Target, the putative esterase aq_1494 from Aquifex aeolicus: MPFIYRRRVQFYETDAQGIVHHSNYFRYFEEARGEFLRSKGFPYSKMRDMGLEVVLLNAYCEYKKPLFYDDVFEVHLNLEELSRFTFTFSYIVFKEDIAVAKANTKHCMVKNGKIVSIPKEVLEVLKD

Starting design, a 91-residue minibinder: SKEEDARIAKDAKAAVQADSGELINDVFRKYRGDENKVIGALLDLIEEKVDDFIEENGGGEPEDEFAERLLSSLNDLVAQYNAEEAVANGN

Folding the sequences together gives this model.
């Protein structure tokens, strides 16, 4: 089942035509990831306390319809792939019942400047 | 077990160095200037090697040790990539 992050478009996120600039979608995805992890009791701050960092390896977004200032939208986040070394989230952005964008982000983890296998504690959080 | 640790270390080193050398050079060339894409491609490569190891050894093997040795080799390759990029950029 997806994790749902509900949000309202802010004025500073829009361009001169009142449309959300495409770069802000990745910020929405980052917010959704953060809230997902927080909801599992494993926020990014806990990872940082353990010396872990999440690195973005690649990202893709397909923009289907615009979002405007003051629109309310939902980011539906799913864990698409999980391996020993990487995890991939998928995102569908909904305005009401209409999908306006689809995306994915692939990540790995770093500790002390080195790429590490996903720690077991993190794997359990992601699988839940 | 007996020589299992030695075999695992040998297999991991061989998988990174011998079987993948041309692919590694292709990755470095293709993603010049983009360390995160190099890392991503190398992770895909070692993921495949771990899957092959698990399949060939039928389970019950210390797959975590094999994976960690491959990852150590990957970190060495990333350090090499960064050193080569620094030289190419005039450092």
């Amino acid at each position: 089942m997806p994790f749902i992050y509900r949000r309202r478009v802010q004025f500073y996120e829009t361009d001169a035509q009142g449309i959300v600039h495409h770069s802000n979608y990745f910020r929405y995805f980052e917010e959704a990831r953060g809230e997902f992890l927080r909801s599992k009791g494993f926020p990014y701050s806990k990872m940082r306390d353990m010396g872990l960092e999440v690195v973005l390896l690649n990202a893709y977004c397909e923009y289907k319809k615009p979002l405007f200032y003051d629109d309310v939208f939902e980011v539906h986040l799913n864990l698409e792939e999980l391996s020993r070394f990487t995890f991939t989230f998928s995102y569908i952005v909904f305005k009401e019942d209409i999908a306006v964008a689809k995306a994915n982000t692939k990540h790995c983890m770093v500790k002390n400047g080195k790429i590490v296998s996903i720690p077991k504690e993190v794997l359990e959080v992601l699988k839940d | 077990s007996k020589e299992e640790d030695a075999r695992i270390a040998k297999d991991a080193k061989a998988a990174v160095q011998a079987d993948s050398g041309e692919l590694i050079n292709d990755v470095f060339r293709k993603y010049r200037g983009d360390e995160n894409k190099v890392i991503g491609a190398l992770l895909d490569l070692i993921e495949e090697k771990v899957d092959d190891f698990i399949e060939e050894n039928g389970g019950g093997e210390p797959e975590d040790e094999f994976a960690e040795r491959l990852l150590s080799s990957l970190n060495d390759l990333v350090a090499q990539y960064n050193a080569e990029e620094a030289v190419a950029n005039g450092n």

The site combined strand residues of the target (V55 to N58, Y60, K106 and C108) with its loops S83 to T86 and K114 to S117. Below, target residues are labelled as such, and all others belong to the binder.

The starting design bound in the model through helices 3 and 4. I39, L43, I46 and L71 covered a largely nonpolar patch around target L57, F85 and I115. N36 and N75 hydrogen-bonded to the target backbone, D44 paired with target K106, and E63 and D64 paired with target R84. All structures and outcomes here were computed, so each verdict came from a prediction rather than an experiment.

## Mutant 1: I39S, E63D, L71F

Computed binding fell far below that of the starting design. I39 had rested against target L57 and I115, E63 had paired with target R84, and L71 had lain against target F85 and I115 to S117. The model could not place this mutant reliably, leaving no new contacts to compare. Serine's loss of nonpolar surface and phenylalanine's bulk were both plausible causes.

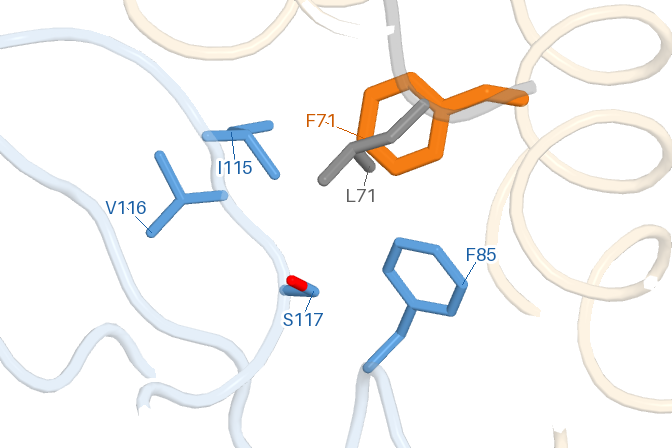
L71F beside target F85, I115, V116 and S117, with the old side chain gray, the new one orange and target residues blue. In every panel, a dashed line is a polar contact in that particular model; the description keeps to bonds found in a majority of the models.

## Mutant 2: K37L

This single mutation had a large positive predicted effect and became the running best. K37, on helix 3, had made no lasting contact, whereas leucine settled against target N58. Helix 1 also engaged, with K2 against target Y60 and D5 hydrogen-bonded to target N58, while E47 and V50 left target F85. Replacing a flexible, charged side chain with a compact nonpolar one may have let the binder sit closer to the strand.

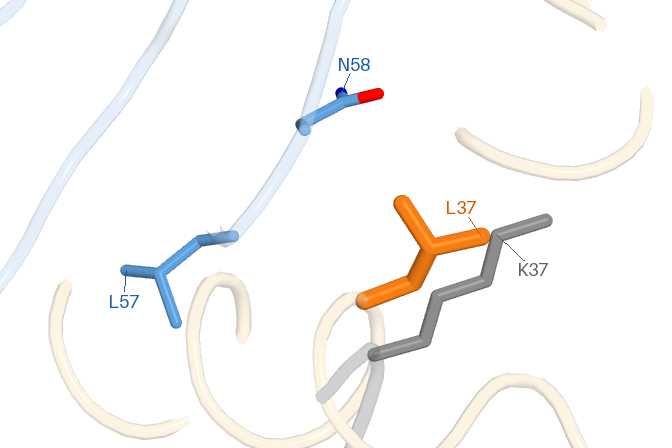
K37L with target L57 and N58.

## Mutant 3: I24V, E47Q, E55A

By the model, this mutant was far less likely to bind than the running best. Q47 gave up glutamate's salt bridge to target R84 but kept the hydrogen bond to its backbone. Positions 24 and 55 had no steady hold on the target before or after, yet K2, D5 and L37 lost their contacts with target Y60 and N58, perhaps through a shift in the binder's helices.

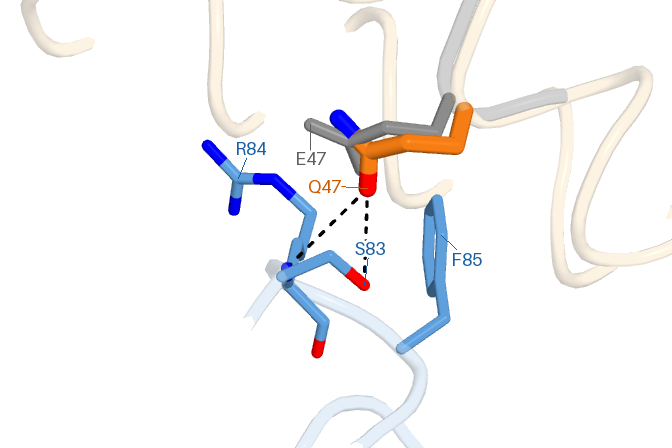
E47Q with target S83, R84 and F85.

## Mutant 4: E47Q, E55A, V78I

Computed binding went down sharply. Q47 again lost the salt bridge, and I78 only grazed target I115. D5 moved from target N58 to target Y60, which K2 left. This mutant shared both E47Q and E55A with the previous one, so the pair could not show which mutation, if either, was responsible.

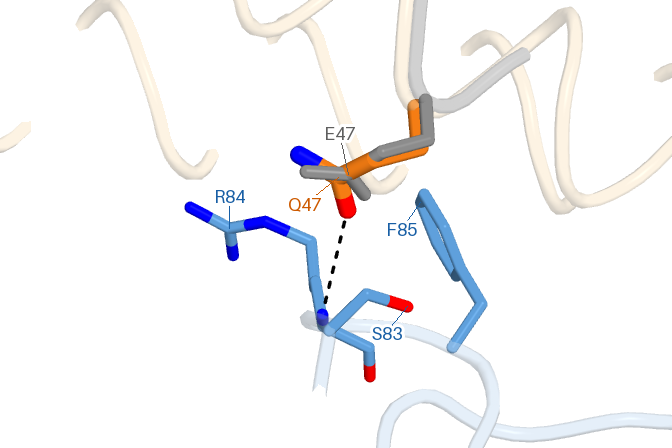
Target S83, R84 and F85 around E47Q.

## Mutant 5: E47Q

Alone, E47Q left computed binding about unchanged, and the running best stayed. Q47 lay against target S83 and F85 and kept its backbone hydrogen bond. Target R84 lost its salt bridges to positions 47 and 51 but gained D64 as a partner, which may have compensated. The drops in mutants 3 and 4 therefore probably involved their other mutations.

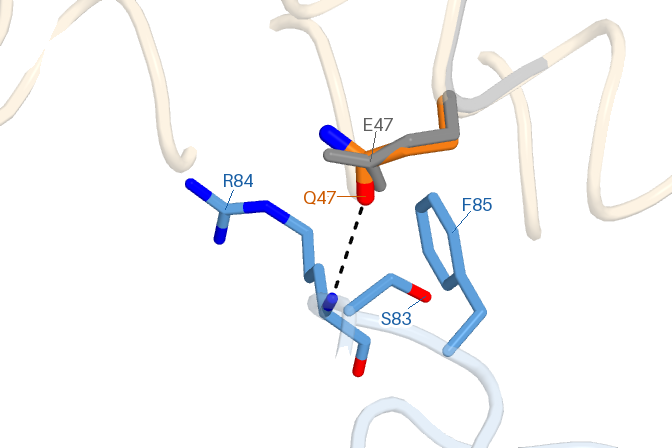
E47Q beside target residues S83 to F85.

## Mutant 6: E47W, V50E, L71F

The predicted effect of these mutations was strongly negative. W47 spread over target S83 to F85 without glutamate's polar bonds, while E50 formed a salt bridge to target R84. F71 touched target F85 and S117 but lost leucine's contacts with target I115 and V116. The ring may have fitted poorly between the loops, consistent with mutant 1, although neither mutant isolated it.

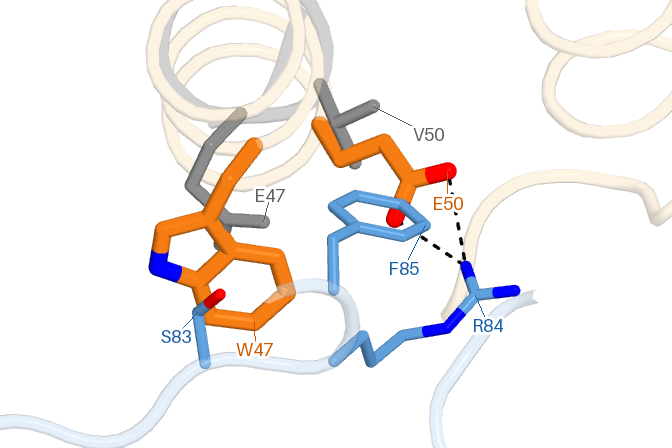
E47W and V50E with target S83, R84 and F85.

## Mutant 7: N36I, L43I, V50Q

This combination was expected to hurt. I36 touched target V55 and L57, but its side chain could not replace asparagine's hydrogen bond to the backbone of target L56. Isoleucine at 43, which branches closer to the backbone than leucine, reached target L57 and left target F85 and T86. Position 50 moved from target R84 to target F85. Either the lost bond or the altered packing could have contributed.

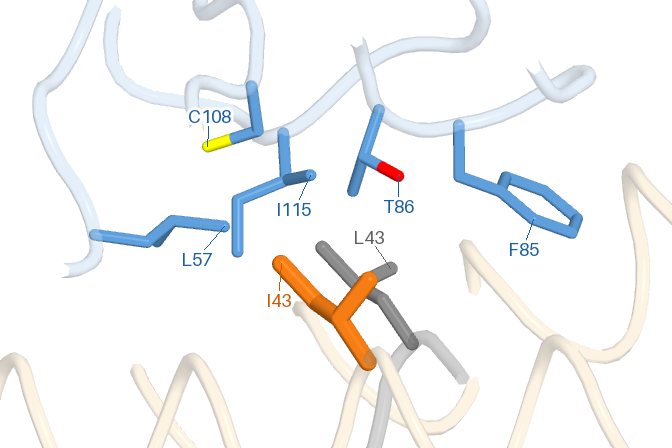
L43I among target L57, F85, T86, C108 and I115.

## Mutant 8: K2P, K13V, N75D

The model rated this mutant less likely to bind. P2 lost the contact with target Y60, and position 13 remained out of steady contact. D75 still touched target K114 but lost both the packing and the backbone hydrogen bond at target I115. Charged aspartate lacks asparagine's side-chain donor, which may explain the missing bond, though its share of the decline was unknown.

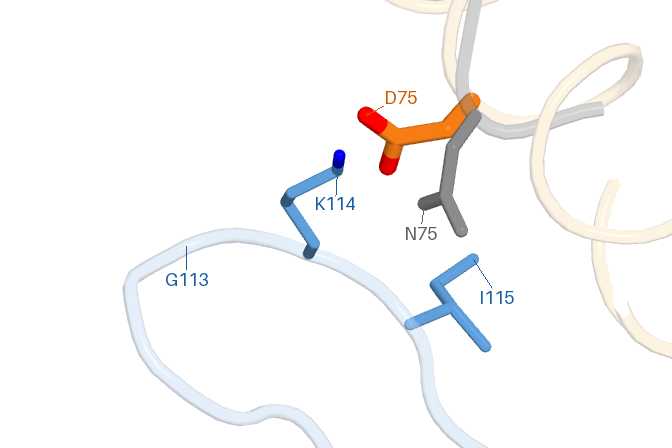
N75D with target G113, K114 and I115.

## Mutant 9: V50E

Computed binding went down with V50E alone. Valine had leaned on target R84, and glutamate kept that contact while adding a salt bridge. However, E47, a helical turn away, lost its contact with target S83 and its hydrogen bond to the backbone of target R84. D5 also switched from target N58 to target Y60. The neighbouring acids may have competed for the arginine, so that the new ion pair cost more than it gave.

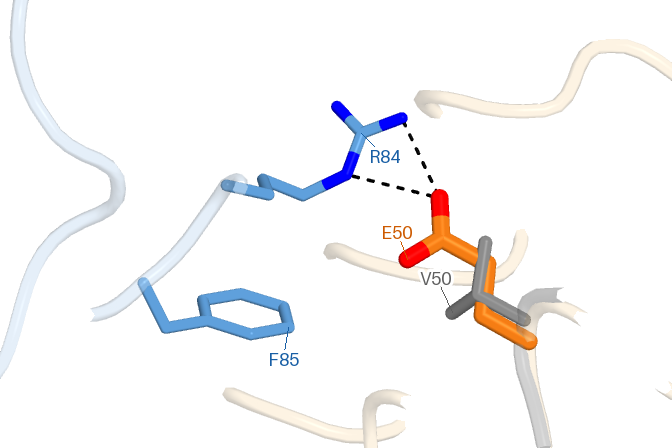
V50E with target R84 and F85.

## Mutant 10: D5E, L37K, E47Q

Together these had a large negative predicted effect. Neither E5 nor the restored K37 held on to target N58, and K2 came away from target Y60. Q47 made the same contacts as in mutant 5, where it had been neutral. That pointed to positions 5 and 37, in agreement with the gain from K37L.

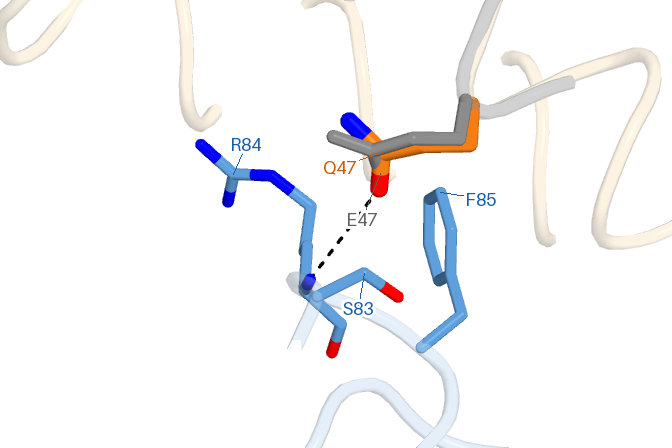
E47Q next to target S83, R84 and F85.

## Mutant 11: L74Y

L74Y made the design far less likely to bind, by the model. L74 had only brushed target I115, and tyrosine made no lasting contact, a local difference too small to explain the result. Further away, K2, D5 and N36 lost contacts with target Y60, N58 and L57, respectively. The larger ring may have disturbed the packing of the binder's own helices.

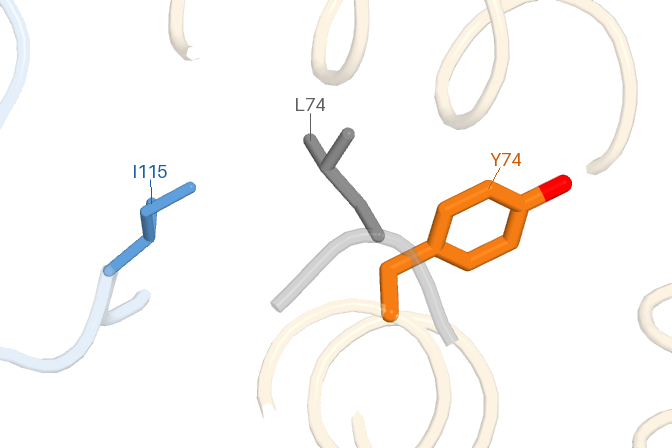
L74Y with target I115.

## Mutant 12: N36V, L37Y, N75S

Computed binding dropped steeply, and no reliable bound arrangement emerged. N36 and N75 had hydrogen-bonded to the backbone of target L56 and I115, and L37 had rested on target N58. Valine has no polar side-chain group, serine has a shorter reach and tyrosine needs more room, so several anchors may have failed together.

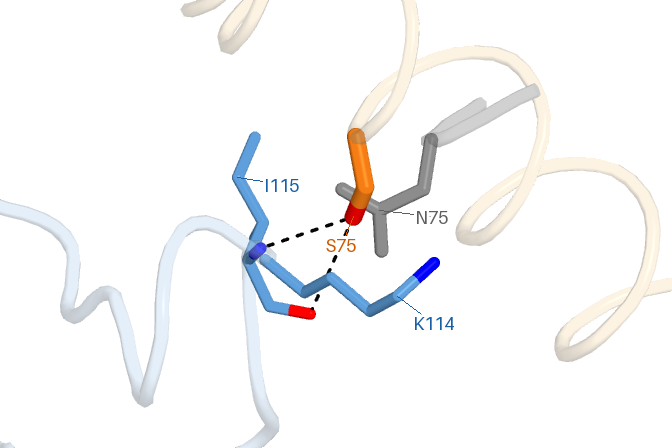
N75S with target K114 and I115.

## Mutant 13: N25L, L45A, E47Q

These mutations were expected to help, and all three joined K37L in the running best. Positions 25 and 45 had no steady target contact before or after. Q47 lay against target S83 and F85 without its former polar bonds, while D64 and A67 engaged target R84. K2 and D5 lost their strand contacts, so the interface did not readily explain the gain. Because E47Q alone had been neutral, an effect of L25 or A45 on the binder's fold seemed plausible.

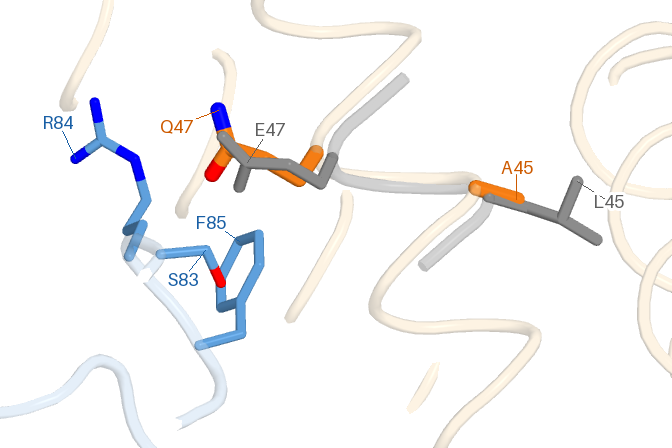
E47Q and L45A with target S83, R84 and F85.

## Mutant 14: E4L, E63A, S73R

Computed binding went up relative to mutant 13, and all three mutations were kept. A63 gave up a salt bridge and only skimmed target R84, while positions 4 and 73 remained without steady contacts. D5 regained its hydrogen bond to target N58, which may have helped. No single mutation could be credited, but the E63 salt bridge was dispensable in this setting.

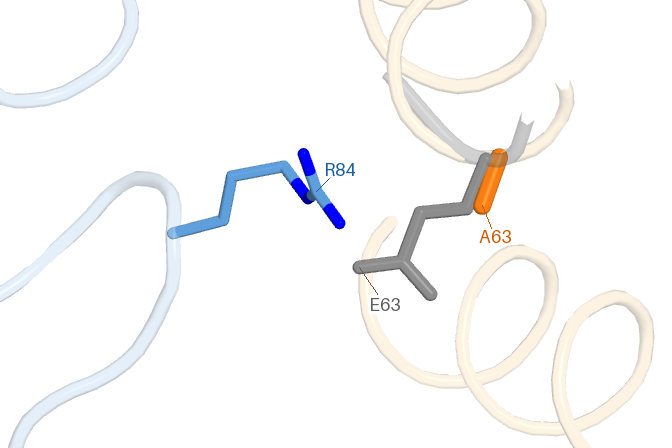
E63A with target R84.

## The final design and what the target favored

Mutant 14 was the overall best, carrying E4L, N25L, K37L, L45A, E47Q, E63A and S73R. Its complex was modelled with confidence, and its predicted binding was far above that of the start.

Final sequence: SKELDARIAKDAKAAVQADSGELILDVFRKYRGDENLVIGALLDAIQEKVDDFIEENGGGEPADEFAERLLSRLNDLVAQYNAEEAVANGN

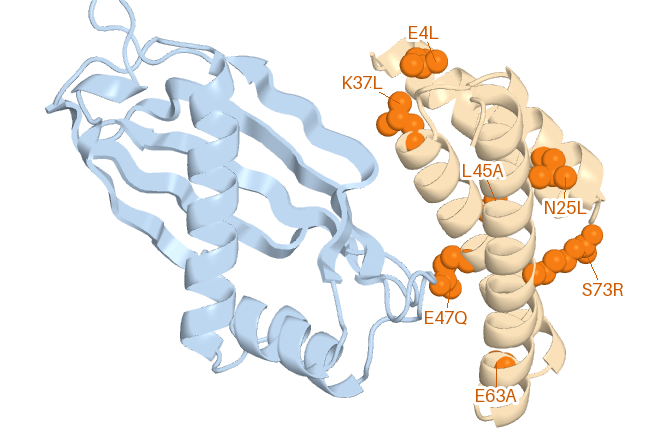
The final complex, with the target pale blue, the binder pale orange and side chains that differ from the start as orange spheres.

The predictions favored an aliphatic core of I39, L43, I46 and L71 over target L57, F85, C108 and I115, flanked by asparagines at 36 and 75 that bonded to the target backbone. Support for these residues came from their contacts and, for most, from combined mutations. The clearest isolated gain was leucine in place of lysine at 37, against target N58. Nearby, K2 and D5 reached target Y60 and N58, although mutant 13 improved without those contacts.

Around the core, the favored design placed acids at 44 and 64 opposite target K106 and R84, a small alanine at 67 against that arginine, and E68 within hydrogen-bonding reach of target S117. Position 47 accepted glutamate or glutamine, and more salt bridges to target R84 did not reliably raise predicted binding.

The predictions argued directly against glutamate at 50 and tyrosine at 74. With less certainty, they also disfavored phenylalanine at 71, alanine at 55, serine at 39, isoleucine at 43 and replacing either anchoring asparagine. Positions with little or no target contact could not be assumed free to change.